The starting design was an 82-residue minibinder that rested two helices against the DnaA N-terminal domain-containing protein of Aliiruegeria lutimaris. Every structure and effect described here was computed, and none was confirmed by experiment.

Target sequence: MPAAGKVLPFPGNATATPPDLSSGDEWALASGLLFSMNPSLHASWLAPLKREKRVGDRLLLHAPTRFHATYVQTHLLDQILAALHRVDDSVGLVTVMHG

Starting binder: QSEEEIERIFKSLEKQAENASKKQAIRLARFFLLIVKELHKNHNFDFKSWVKDFAKVVRKKYGDDDEEIEELLRDAEDELNQ

Folding the sequences together gives this model.
Amino acid sequence: MPAAGKVLPFPGNATATPPDLSSGDEWALASGLLFSMNPSLHASWLAPLKREKRVGDRLLLHAPTRFHATYVQTHLLDQILAALHRVDDSVGLVTVMHG
Amino acid sequence: QSEEEIERIFKSLEKQAENASKKQAIRLARFFLLIVKELHKNHNFDFKSWVKDFAKVVRKKYGDDDEEIEELLRDAEDELNQ
């Protein structure tokens, strides 16, 4: 029986690739936090998101397709914003773009 | 090895803290505390020495007179002493 609930910031799951933290920006760190909490959700929906830019308190992320952007906006936006705010309290909102 | 991979990540965070502005250092410290709490909850590794090493880097660069940085570092150290 595999051990339940081992949460690693980045390694330890051969099927999940942890985010690259080398930029040190708010998205990289929030992604790392979300990965540590739920690696499968991160691999499916967050890893394909790219940081586009930051405009004031708004963080713009880019999704690979419209479907992906819609799913993230509908189901994950609150979790993403909460994680962002915990690592960087100057983030007030997130916009997910596509195309 | 899993522990070796975690050590590499924490060493990378230390290096980022050495080169960070104060705002970036606060962001890194918040992340470090949150990750340590998650990992400590699962009881897989003893993070005491890594937290002390990270705190030493941040204190050396920014001093111990910044209240927000000191509170974050103290909370991380206290979490691991319980």
């Amino acid at each position: 029986m595999p051990a339940a609930g081992k949460v690693l910031p980045f390694p330890g799951n051969a099927t999940a690739t942890p985010p690259d933290l080398s930029s040190g920006d708010e998205w990289a760190l929030a992604s790392g936090l979300l990965f540590s909490m739920n690696p499968s959700l991160h691999a499916s929906w967050l890893a394909p998101l790219k940081r586009e830019k930051r405009v004031g308190d708004r963080l713009l992320l880019h999704a690979p397709t419209r479907f992906h952007a819609t799913y993230v906006q509908t189901h994950l936006l609150d979790q993403i914003l909460a994680a962002l705010h915990r690592v960087d309290d100057s983030v007030g909102l997130v916009t997910v773009m596509h195309g | 090895q899993s522990e070796e991979e975690i050590e590499r990540i924490f060493k990378s965070l230390e290096k980022q803290a050495e080169n960070a502005s104060k705002k970036q250092a606060i962001r890194l410290a918040r992340f470090f505390l949150l990750i340590v709490k998650e990992l400590h909850k699962n009881h897989n590794f003893d993070f005491k020495s890594w937290v002390k090493d990270f705190a030493k880097v941040v204190r050396k660069k920014y001093g111990d007179d910044d209240e927000e940085i000191e509170e974050l570092l103290r909370d991380a150290e206290d979490e691991l002493n319980q």

The binder's second helix supplied most of the interface. Its F31 lay against a largely hydrophobic patch formed by target L21, L29, G32, L33 and V87, flanked by binder L28 and L34, while binder R27 and R30 made salt bridges to target D88 and D89, respectively. On the first helix, I9 touched target F10, and Q16 hydrogen-bonded to the backbone of target L21. Each candidate carried swaps in the binder and was compared with its parent, the best design up to that point.

The first candidate combined Q1S and R8A and gave a large predicted loss. Neither Q1, at the binder's tip, nor R8, in the first helix, had steadily contacted the target, yet with both shortened the binder could not be placed reliably. The old contacts did not explain this result.

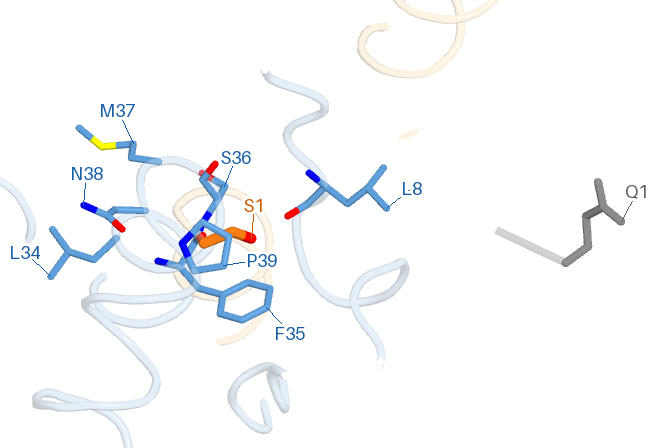
Q1S overlaid on the parent's pose near target F35, S36, M37 and P39, with the old side chain gray, the new one orange and target residues blue. Throughout, dashed lines are the polar contacts of just the one model drawn; the text goes by what most predictions agree on, which may be fewer bonds.

With R30Y and E38N, both in the second helix, the modelled interaction became much weaker. R30 had lain against target V87 and paired with D89, whereas E38 had only grazed target S36 and M37. No dependable binding arrangement emerged. Tyrosine cannot replace arginine's positive charge, so losing the salt bridge was a plausible cause, although the swaps were not tested separately.

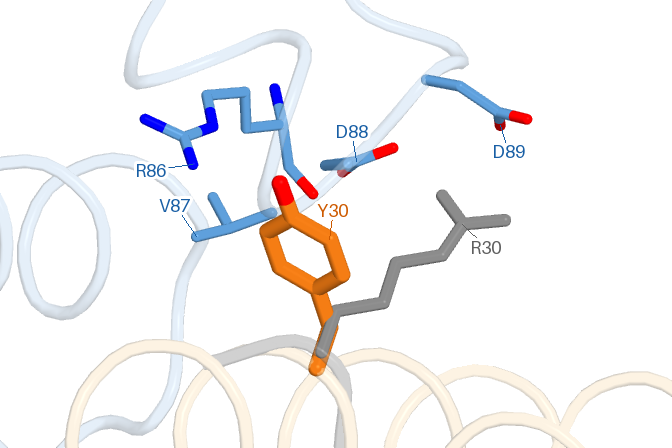
R30Y overlaid on the parent's pose beside target R86, V87, D88 and D89.

Pairing I9F with L39I produced a large predicted loss. Binder I9 and L39 had touched target F10 and P9, respectively, and the candidate's position was too uncertain to assign new contacts. Both swaps preserved hydrophobic character, which suggested a problem of shape, from either the bulky ring or isoleucine's branch near the backbone.

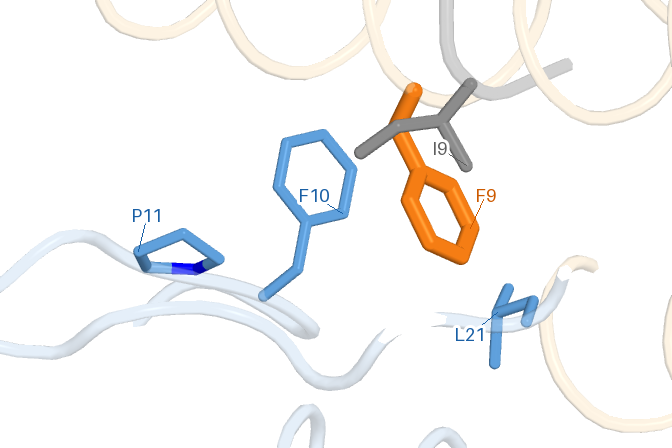
I9F with target F10, P11 and L21.

The swaps Q16E and F31L together brought a large predicted gain. In the second helix, the smaller L31 kept contact with target L21, L29 and L33 but no longer reached G32 or V87. In the first, E16 lay against target L21 and S22, without glutamine's backbone hydrogen bond and close to the like charge of target D20.

Neither local change looked favorable, but the whole binder also shifted. Its E5 now met target T15 and A16 and hydrogen-bonded to the A16 backbone, while R27 lost its salt bridge to target D88 and R30 left target V87. A smaller side chain on the hydrophobic patch may have let the helices settle differently, though the gain could be credited only to the pair. This candidate became the parent.

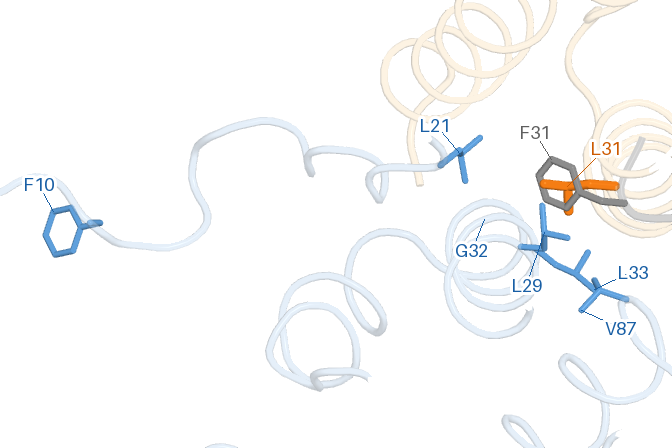
F31L among target L21, L29, G32, L33 and V87.

E16V made the modelled interaction much weaker. Glutamate had rested against target L21 and S22, and with valine the binder had no well-defined placement. Removing the charge near target D20 was therefore not enough to help. Valine is short and favors helices less, and either property might have mattered.

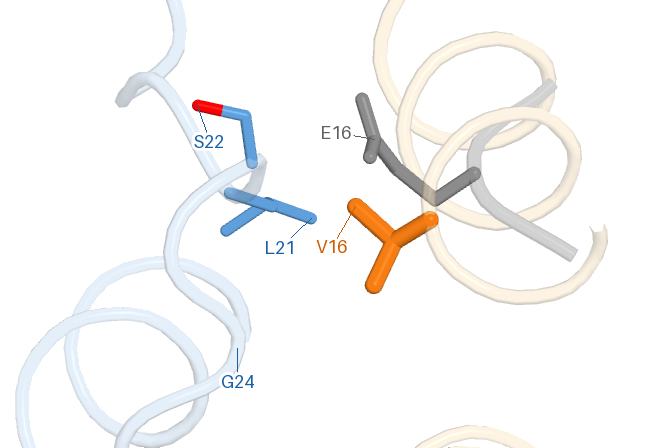
E16V next to target L21, S22 and G24.

L13F, in the first helix, led to a large predicted loss. Leucine had made a hydrophobic contact with target L21, and no trustworthy pose remained after the swap. The space between the proteins may have been too tight for a rigid aromatic ring.

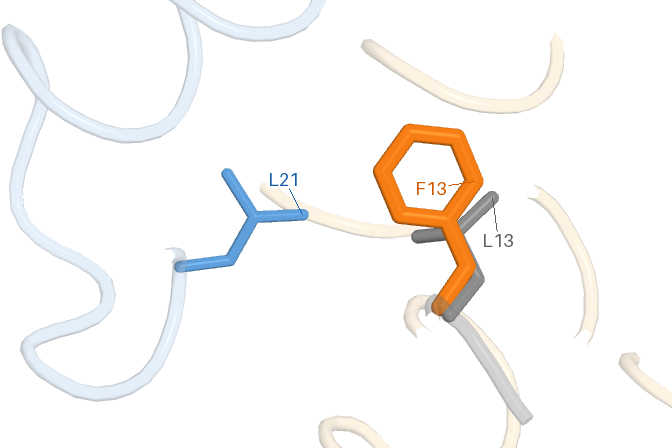
L13F beside target L21.

For E16K, the prediction was a large loss. In principle, lysine could have turned the repulsion from target D20 into attraction, but the candidate did not settle into a clear pose. Together with the valine result, this suggested that glutamate's fit beside target L21 and S22, or its role within the binder, counted for more than one nearby charge.

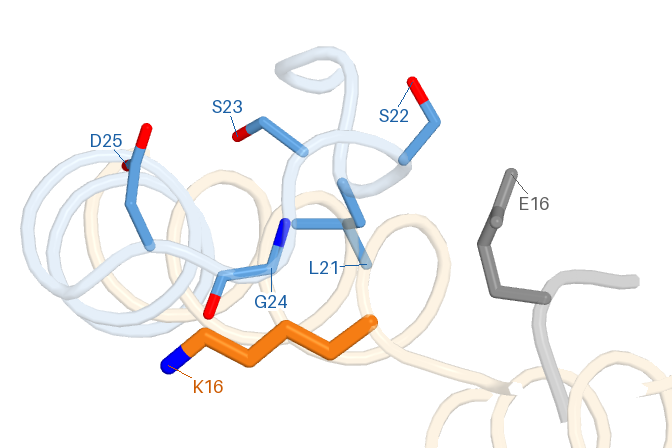
E16K overlaid on the parent's pose near target L21, S22, S23, G24 and D25.

When L13T and L39Y were introduced together, the modelled interaction weakened sharply. Binder L13 had leaned on target L21, while L39 only brushed target S36 in this parent. The new contacts could not be established. A small, polar threonine would probably cover target L21 poorly, but the added bulk of tyrosine could also have contributed.

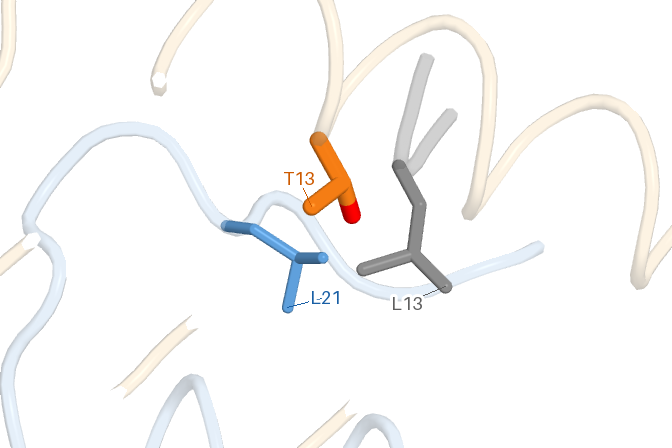
L13T beside target L21.

S12D resulted in a large predicted loss. This first-helix serine had made only glancing contact with target P19 and L21, yet aspartate left the binder's placement uncertain. A charge is costly to shield from water, and these nonpolar neighbors offered little obvious compensation.

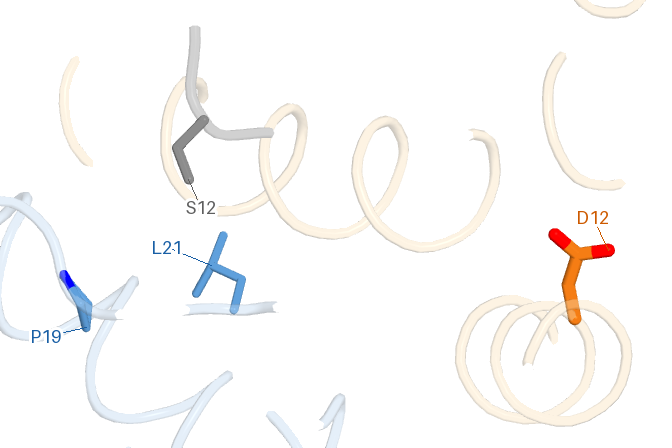
S12D overlaid on the parent's pose near target P19 and L21.

At the same position, S12N made the modelled interaction much weaker. Asparagine is neutral and about the size of aspartate, and it too gave no reliable pose. Charge alone thus could not explain both results. More likely, a larger polar group fitted badly where serine had approached target P19 and L21.

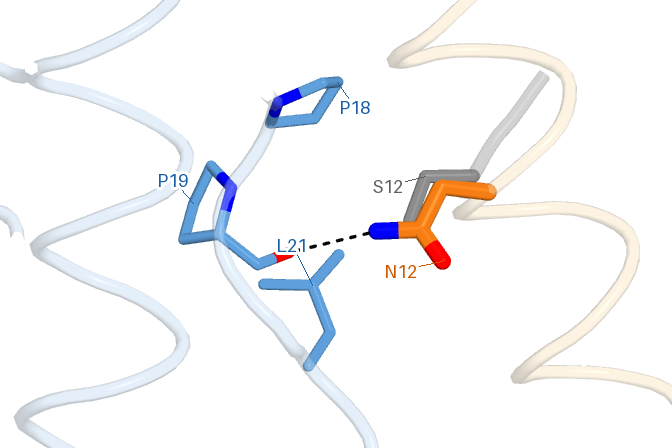
S12N with target P18, P19 and L21.

A candidate carrying R8S and E38H showed a large predicted loss. Both positions had become engaged since the starting design. R8 hydrogen-bonded to target T15 and the A16 backbone and lay against P18, while E38 touched target M37 and formed a salt bridge with R86. Serine lacks arginine's reach and histidine lacks glutamate's negative charge, so either swap could have explained why no clear complex emerged.

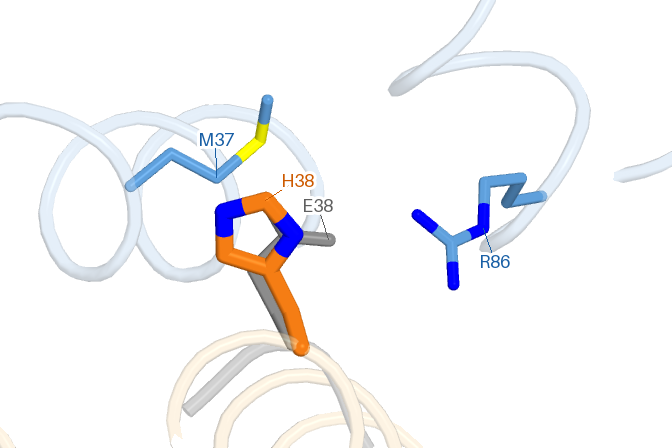
E38H overlaid on the parent's pose beside target M37 and R86.

R8F with I35L weakened the modelled interaction greatly. Phenylalanine could not supply arginine's side-chain hydrogen bonds to the target loop at T15 and A16. In the second helix, leucine changed the branching of a side chain that had fitted against target L33 and S36. The resulting pose was unreliable, and each swap's share of the loss remained unknown.

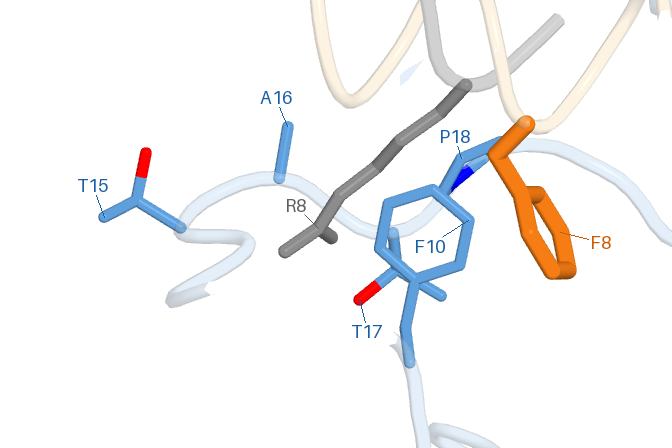
R8F near target F10, T15, A16, T17 and P18.

Q1W gave a large predicted loss. The binder's terminal glutamine had touched target P39, and although tryptophan often stacks well on proline, this candidate could not be positioned with any certainty. That modest contact did not readily account for so large an effect.

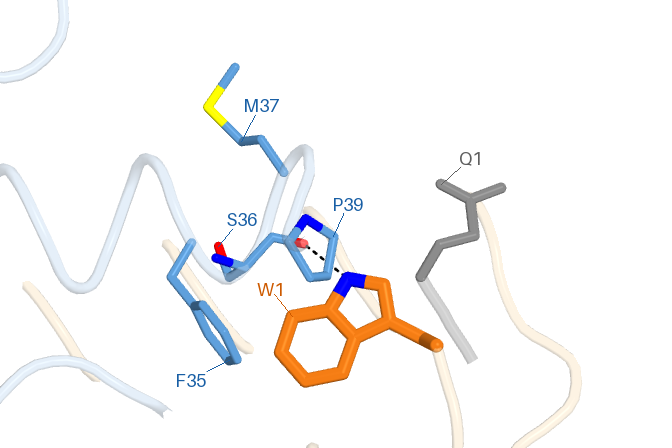
Q1W with target F35, S36, M37 and P39.

With I9L, the modelled interaction became stronger. In the parent, this first-helix isoleucine had touched target F35. Leucine kept that contact and also reached target P18 and S36. The two side chains are the same size, but leucine branches farther from the backbone, which apparently helped it span the space between the target's loop and helix. Its greater preference for helices may also have helped. The swap was carried forward into the new parent.

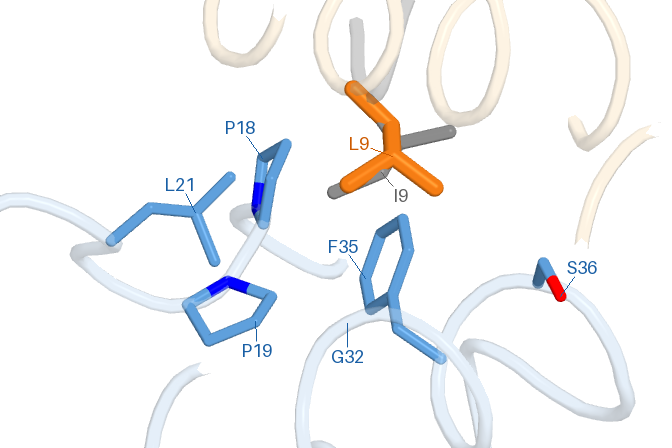
I9L among target P18, P19, L21, G32, F35 and S36.

E5P, early in the first helix, brought a predicted loss. Glutamate had contacted target T15, A16, F35 and P39 and hydrogen-bonded to the A16 backbone. Proline retained only the packing against A16 and F35. Elsewhere, binder L9 traded target S36 for G32, and binder L34 lost target V87. A looser hold on the target's loop was a likely cause.

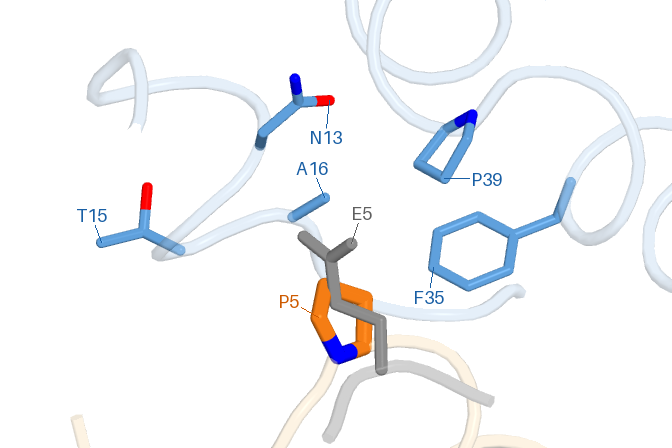
E5P near target T15, A16, F35 and P39.

After E38Q, the modelled interaction was much weaker. Glutamine still lay against target M37, but the salt bridge to target R86 was gone. Because glutamine closely matches glutamate in size and shape, this single swap pointed fairly directly to the value of the negative charge.

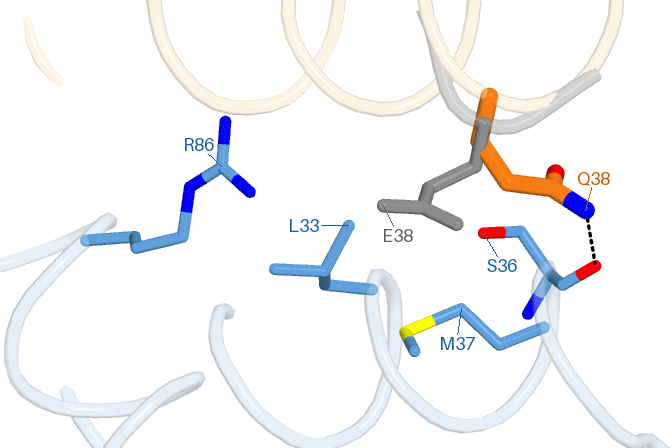
E38Q with target L33, S36, M37 and R86.

Combining E5P with E38D yielded a predicted loss. P5 touched target F35 and P39 but gave up glutamate's contacts with T15 and A16, including the hydrogen bond. The shorter D38 lost target M37 while keeping the salt bridge to R86. Binder L9 again gained target G32, and L34 again lost target V87. The setback resembled that of E5P alone and was milder than that of E38Q, suggesting that charge mattered more than length at binder position 38, although E38D was never tested by itself.

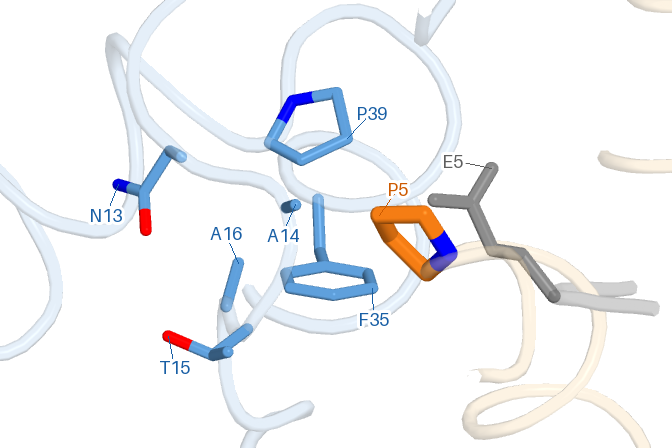
E5P beside target A14, T15, A16, F35 and P39.

The best design overall was the I9L candidate, which also carried Q16E and F31L and represented a large predicted gain over the start, with a confidently modelled interface.

Final binder: QSEEEIERLFKSLEKEAENASKKQAIRLARLFLLIVKELHKNHNFDFKSWVKDFAKVVRKKYGDDDEEIEELLRDAEDELNQ

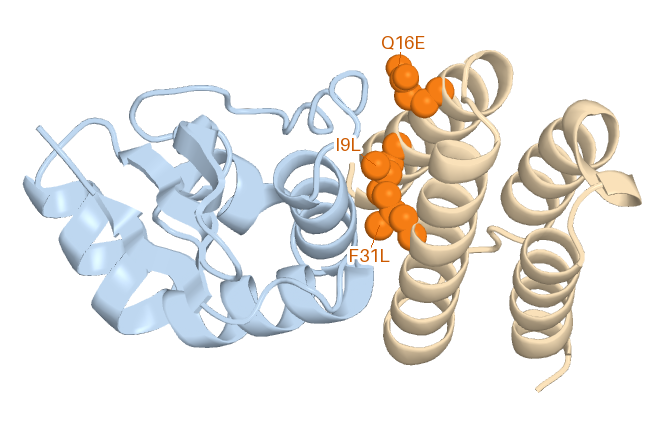
The whole final complex, with the target pale blue, the binder pale orange and the side chains that differ from the start as orange spheres.

For this target, the predictions favored two helices presenting a mostly aliphatic face. On the first, binder L9 spanned target P18, F35 and S36, and binder L13 covered target L21. On the second, binder L31, L34 and I35 gathered around target L33 and extended to L29, V87 and S36. Shape appeared to matter as much as hydrophobicity, since leucine was preferred to isoleucine at binder position 9 and to phenylalanine at 13.

Around that face, the predictions favored long polar side chains. The clearest case was a negative charge at binder position 38, opposite target R86, followed by E5 reaching the backbone of target A16. Glutamate was also preferred to valine or lysine at binder position 16, despite nearby target D20. In the final model, binder R8 rested on target P18, binder Q24 and R27 hydrogen-bonded to the backbone of target G24, and R27 again paired with target D88, though no single swap tested these roles. The binder changes to avoid were neutralizing position 38, enlarging S12 to aspartate or asparagine, placing proline at 5, and putting a bulky aromatic ring at 1 or 13.